Researcher: The target is the flagellar secretion chaperone FliS: MRGSLQAYKKVSVDSQLSAASPHKIVQMLMAGAIERLIQGKAAMQQGNIPVKGERLGKALDIIISLRSCLSMEDGGDIAKNLDQLYDFMVNQITQANHKNDPQMLDDVIEIIREIKSAWDQIPPEYHNLTAAEVGI

The starting minibinder is: MSEESEDDKKEKQRKELREYLNDPESRKQLMILQGNPQEKLAERIRKMLNGPEKESLSEEEIKEYREFVESYDQKQKEAQ

Predicted complex (target, then binder):
Amino acid sequence: MRGSLQAYKKVSVDSQLSAASPHKIVQMLMAGAIERLIQGKAAMQQGNIPVKGERLGKALDIIISLRSCLSMEDGGDIAKNLDQLYDFMVNQITQANHKNDPQMLDDVIEIIREIKSAWDQIPPEYHNLTAAEVGI
Amino acid sequence: MSEESEDDKKEKQRKELREYLNDPESRKQLMILQGNPQEKLAERIRKMLNGPEKESLSEEEIKEYREFVESYDQKQKEAQ
Repeated sequence: MRGSLQAYKKVSVDSQLSAASPHKIVQMLMAGAIERLIQGKAAMQQGNIPVKGERLGKALDIIISLRSCLSMEDGGDIAKNLDQLYDFMVNQITQANHKNDPQMLDDVIEIIREIKSAWDQIPPEYHNLTAAEVGI
Repeated sequence: MSEESEDDKKEKQRKELREYLNDPESRKQLMILQGNPQEKLAERIRKMLNGPEKESLSEEEIKEYREFVESYDQKQKEAQ
């Protein structure tokens, strides 16, 4: 909960984010997570433990926030699959940090990039869509 | 031990997600499925401000959280 607001603040300027569509907000969170994972991996490879911890911690906060936003009531099997992938990413980041293993971060970066790529391709007419409008 | 089944499960989940994400109708559903982080955050902040967790917040945190919720609520009114 506190981590969710911190993640929100870390990836945006408040005025821009308060005007942004739901789609844009998620897009910025995903981009922020990817950026921080890449920076954390680089810090890990450089032996910079404080920067690694700070970057991976922020990426973790973002991914937990994205996971907590999932509509499990409406989504059936796809929601379960996405929830499990976010869970895997959380565990992988935690293990990569503990084991100081940069290759474990590569798996996470690949997954979140795939999700973000699809997110970027959602047509603009859906960027403000709500569950009520879809009838789920 | 979940050696082989974990790798197979992970790869199957990835393939299913990729197939889902490549379908234009599924992308519409993904928009709803992933949800609205602003709305979810506003809901959690309201719960925190109206519950026992408020006692663990500083005065500045309470102000920041209240301002976020009020800004979000105003934005929702303007969208109507």

Modeller: All structures and binding outcomes here are computed predictions, not experimental measurements.

Researcher: Step 1 changes the binder by Met31Tyr/Gln34Ser. Is predicted binding lower or higher?

Modeller: Lower. Neither the starting design nor this variant settles into a reliable pose, so contacts cannot explain the drop. The start remains the running best.

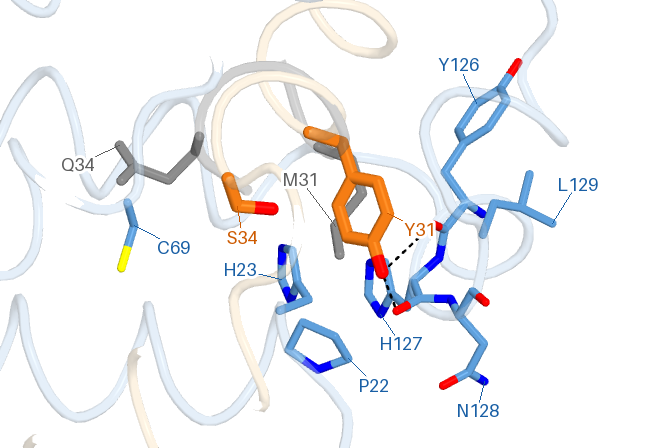
Met31Tyr/Gln34Ser with target Pro22, His23 and Tyr126, showing old side chains in gray, new ones in orange and target residues in blue. These views use one predicted model apiece and draw its polar contacts as dashes; the text goes by what most predictions agree on, which may be fewer bonds.

Researcher: Is step 2, Ser56Asp, bad news for binding?

Modeller: No, the prediction is good news. The binder now has a credible pose, with Asp56 in its fourth helix forming a salt bridge to target Lys58. That attraction, unavailable to serine, seems to outweigh the like charge of nearby target Glu54. This becomes the running best.

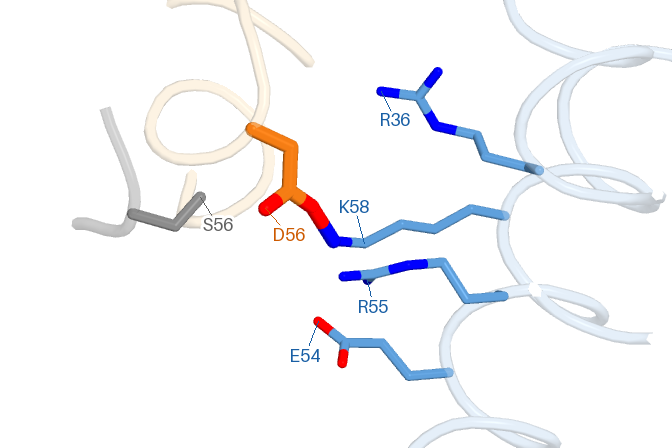
Ser56Asp with target Glu54, Arg55 and Lys58, the old binder laid onto the new pose.

Researcher: How is binding affected by step 3, Leu30Lys/Gly35Ser/Leu57Lys?

Modeller: Very negatively, in the prediction, and the pose becomes uncertain. Binder Leu30, in helix 2, had rested against target Trp119, while Gly35 and Leu57 only grazed the target. Putting a charge at that hydrophobic contact is a plausible cause, though the changes are not separated. None is kept.

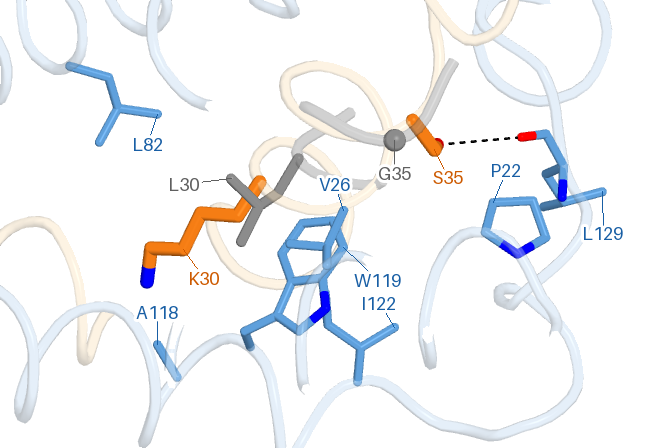
Leu30Lys and Gly35Ser with target Pro22, Val26 and Trp119.

Researcher: After step 4, Glu53Gln, does the binder bind more or less avidly?

Modeller: Less avidly, the prediction suggests. Binder Glu53 sat near target Asp61, so removing its charge might be expected to relieve repulsion. Instead the variant has no dependable pose, which the contacts don't explain. Glu53 stays.

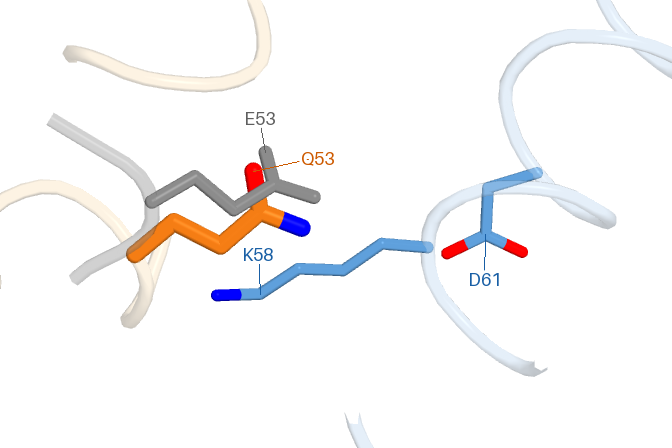
Glu53Gln with target Lys58 and Asp61, the variant laid onto the earlier pose.

Researcher: Does step 5, Tyr20Met/Met31Glu/Asn36Leu, hurt binding?

Modeller: No, it is predicted to help. Met20 in helix 1 keeps the tyrosine's contact with target Ile78. In helix 2, Glu31 still lies against target His23, Trp119 and Tyr126, trading Pro22 and His127 for Ile122. Leu36 rests on target Thr130, which asparagine only brushed. Binder Leu17 and Ile32 lose some contacts. The firmer hydrophobic fit at 36 may contribute, but the credit is shared, and all three changes carry forward.

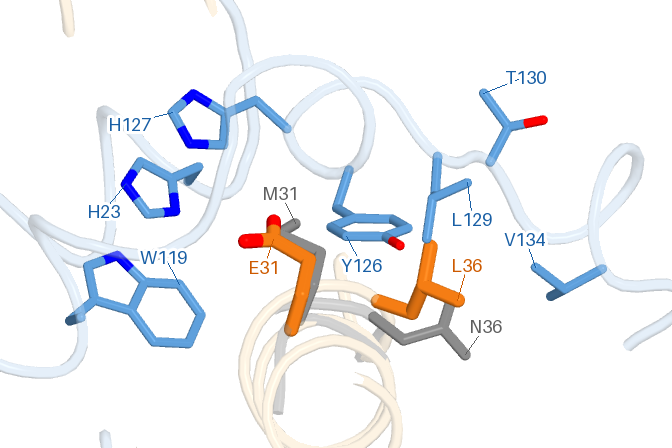
Met31Glu and Asn36Leu with target His23, Trp119, Tyr126 and Thr130.

Researcher: Is binding lower or higher after step 6, Glu31Arg/Leu33Val?

Modeller: Higher, as modelled. Arg31 gives up target His23 but hydrogen-bonds to the backbone of Tyr126, His127 and Leu129. Arginine can donate to backbone carbonyls as glutamate cannot, which probably suits this stretch. Val33 loses leucine's contacts with target Leu70 and Ile78 but keeps the backbone bond to Ser71. Either change could be responsible, and both join the running best.

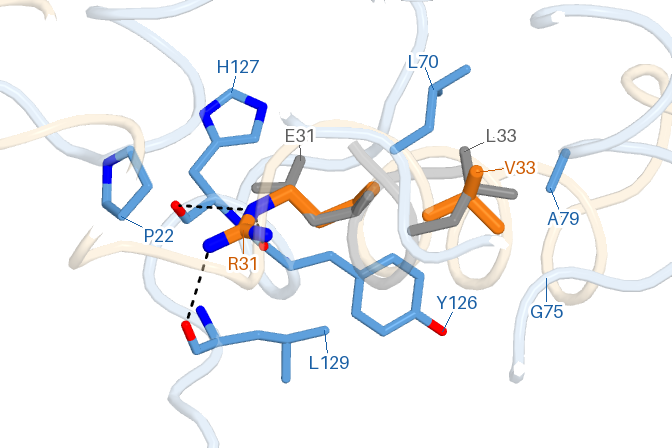
Glu31Arg/Leu33Val with target Leu70, Gly75, Tyr126, His127 and Leu129.

Researcher: Is step 7, Arg27Lys/Phe68Met, bad news?

Modeller: Yes, for predicted binding it is. Lys27 in helix 2 adds target Ile122 and Pro123 to the existing Gln121 contact, and binder Met48 gains target Leu29. But in helix 5, Met68 touches only target Ile25, whereas phenylalanine also covered Pro22. Losing that broad ring may be the cost. The pair is dropped.

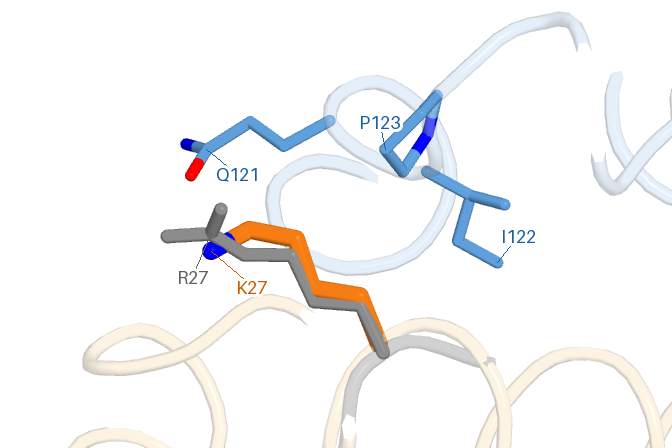
Arg27Lys with target Gln121, Ile122 and Pro123.

Researcher: Step 8 is Glu53Gln on the current running best. How is binding affected?

Modeller: Positively, according to the prediction. Glu53 now only skims target Lys58 and Ile62. Gln53 nestles against both and hydrogen-bonds to target Arg36 and the Lys58 backbone, a bond its amide is equipped to donate. Binder helix 2 also gains backbone bonds to target Cys69 and Ser71. Given step 4, the benefit apparently depends on the surrounding design. This time Gln53 is kept.

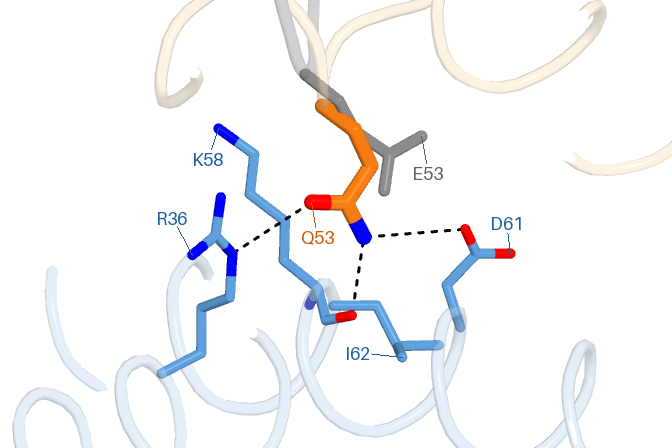
Glu53Gln with target Arg36, Lys58 and Ile62.

Researcher: After step 9, Val33Ala, is binding more or less avid?

Modeller: More avid, by prediction. Ala33 preserves the backbone bond to target Ser71 and the contacts with Gly75, Ile78 and Ala79. Meanwhile binder Arg27, Lys28 and Ile32 gain target Ile122, Leu129 and Asp74, respectively. The smaller side chain may let helix 2 settle closer. This is the new running best.

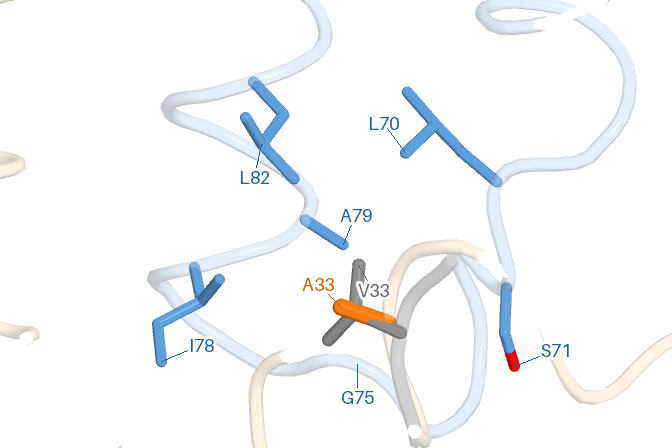
Val33Ala with target Ser71, Gly75, Ile78 and Ala79.

Researcher: Does step 10, Arg27Tyr, hurt binding?

Modeller: Yes, it hurts predicted binding. Tyr27 retains arginine's hydrogen bond to target Gln121 and its neighboring contacts, and even adds Ala118. Elsewhere, though, binder Leu17 loses target Leu82, Leu36 loses Thr130, and Gln53 loses its bond to Arg36. Accommodating the ring may nudge the whole binder. Arg27 stays.

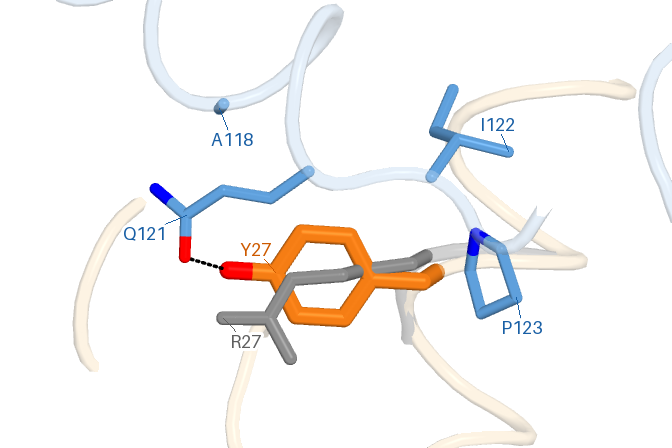
Arg27Tyr with target Ala118, Gln121, Ile122 and Pro123.

Researcher: Is binding lower or higher after step 11, Leu41Thr/Asp56Ala?

Modeller: Much lower, in the prediction. Leu41 in helix 3 covered target Pro22, Ile25, Val26 and Cys69, while the shorter, more polar threonine reaches only Pro22. Ala56 gains a backbone bond to target Arg36 but forfeits the salt bridges to Arg55 and Lys58. Binder Pro52 and Gln53 lose hydrogen bonds too. Either change could account for the damage, and neither is kept.

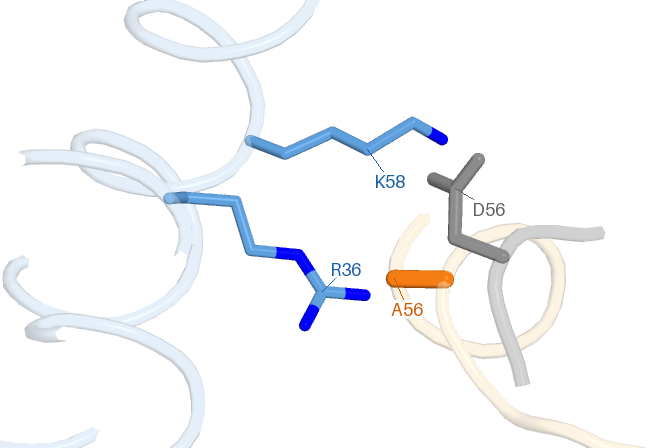
Asp56Ala with target Arg36 and Lys58, the old binder laid onto the new pose.

Researcher: Is step 12, Glu61Ala, bad news?

Modeller: Yes, the prediction is very bad news. Glu61 in helix 5 lay against target Met28, whereas alanine makes no lasting contact. The pose moves, and binder Lys28, Leu36 and Leu41 all shed contacts. A long side chain may help brace the binder here, although that modest contact hardly explains so large a drop. Glu61 remains.

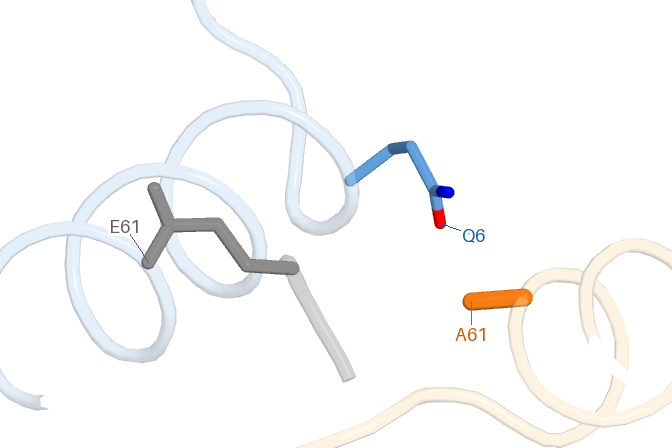
Glu61Ala with target Gln6, the old binder laid onto the new pose.

Researcher: How is binding affected by step 13, Arg14Met/Leu30Gln/Glu67Tyr?

Modeller: Very negatively, as computed, and no trustworthy pose remains. Arg14 in helix 1 had formed salt bridges with target Glu110 and Glu114, which methionine cannot do. Leu30 had fitted against target Ala118, Trp119 and Ile122, a hydrophobic patch probably ill suited to glutamine. Glu67 only brushed target Ala19. The first two changes are the likelier causes, but all are discarded.

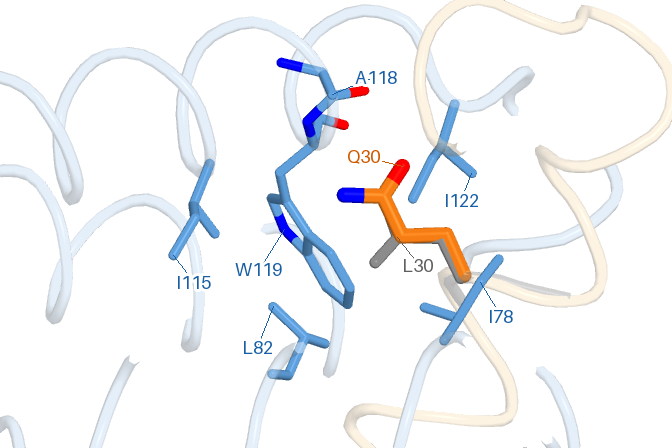
Leu30Gln with target Ala118, Trp119 and Ile122.

Researcher: After step 14, Arg44Glu, is binding more or less avid?

Modeller: Apparently neither; predicted binding looks about the same. Both side chains hydrogen-bond from helix 3 to target Ser65. Glutamate adds a bond to Ser68 and touches Cys69, while a few contacts elsewhere fade. Serine hydroxyls can partner either charge, which may explain the tolerance. The running best keeps Arg44.

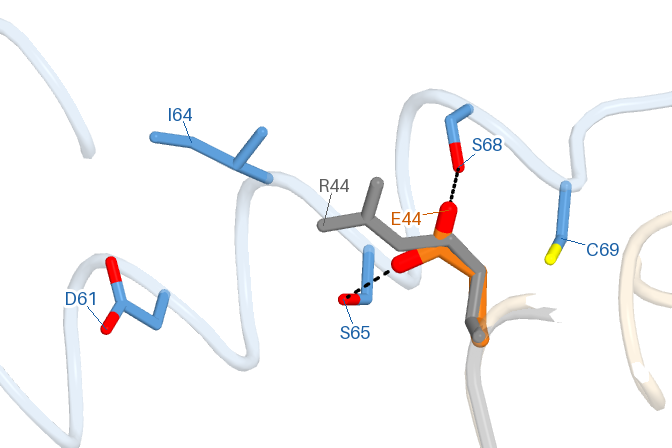
Arg44Glu with target Ser65, Ser68 and Cys69.

Researcher: Does step 15, Pro52Gln/Asp56Leu/Glu61Met, hurt binding?

Modeller: Yes, it is predicted to. Gln52 keeps the backbone bond to target Lys58, and Met61 still meets target Met28. Leu56 lies against target Arg36, Arg55 and Lys58 and makes a backbone bond to Arg36, but the salt bridges are gone. Nonpolar contact seems a poor substitute for charge here, though this change is not isolated. The running best stands.

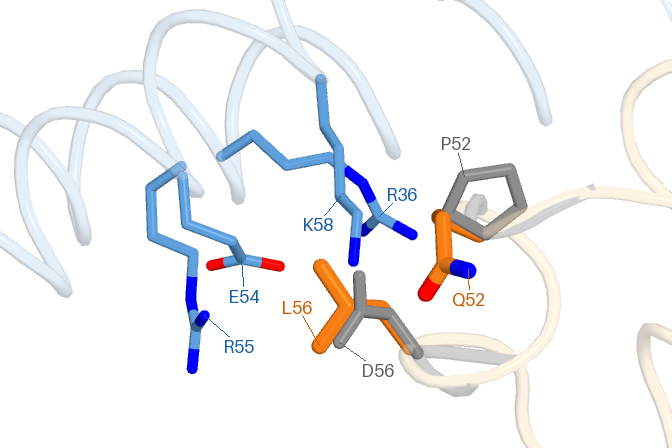
Asp56Leu and Pro52Gln with target Arg36, Arg55 and Lys58.

Researcher: Is binding lower or higher after step 16, Lys28Arg/Glu64Phe?

Modeller: Neither; the prediction is essentially the same. Arg28 keeps target Tyr126 but loses Leu129. Phe64 extends glutamate's Met28 contact to target Ala19, Ala20 and Lys24, while binder Leu17 and Arg27 lose contacts. Gains and losses may cancel, and the pair is not adopted.

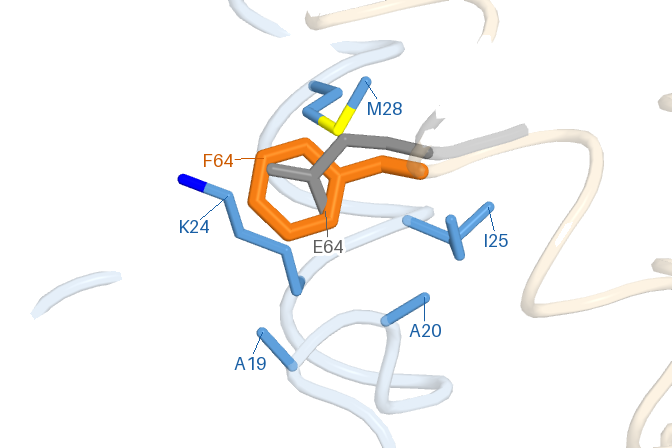
Glu64Phe with target Ala19, Ala20, Lys24 and Met28.

Researcher: Which design is best overall?

Modeller: The one from step 9, carrying Tyr20Met/Met31Arg/Leu33Ala/Asn36Leu/Glu53Gln/Ser56Asp. It has a well-defined modelled interface and far better predicted binding than the start.

Its sequence is: MSEESEDDKKEKQRKELREMLNDPESRKQLRIAQGLPQEKLAERIRKMLNGPQKEDLSEEEIKEYREFVESYDQKQKEAQ

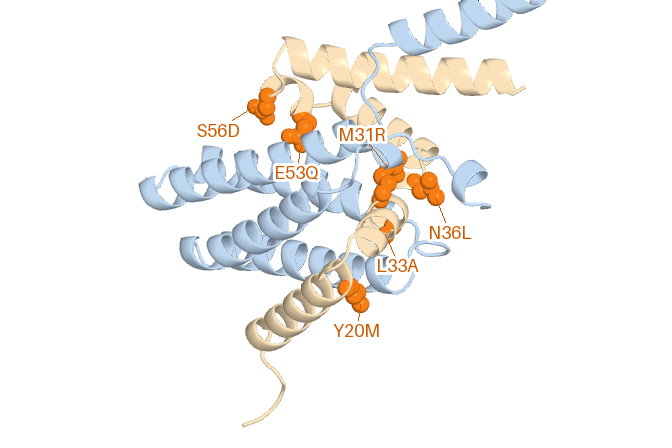
The final complex, with the target pale blue, the binder pale orange and side chains that differ from the start as orange spheres.

Researcher: What does this target want from a binder?

Modeller: The predictions favor hydrophobic side chains on its nonpolar patches: binder Leu30 against target Ala118, Trp119 and Ile122, and binder Leu41 and Phe68 around target Pro22 and Ile25. They favor complementary charges, with binder Asp56 facing target Arg55 and Lys58, and binder Arg14 facing target Glu110 and Glu114. Binder Arg31 supplies hydrogen bonds to the target backbone around Tyr126, and Gln53 helps near target Lys58, though only in a suitable background.

Single changes support a small residue at binder position 33, arginine over tyrosine at 27, and glutamate over alanine at 61, while 44 tolerates either charge. On the less direct evidence of combined changes, the predictions argue against making 30 polar, shrinking 41 or 68, or removing the charge at 14 or 56. Extra local contacts are worth little if the rest of the interface loosens.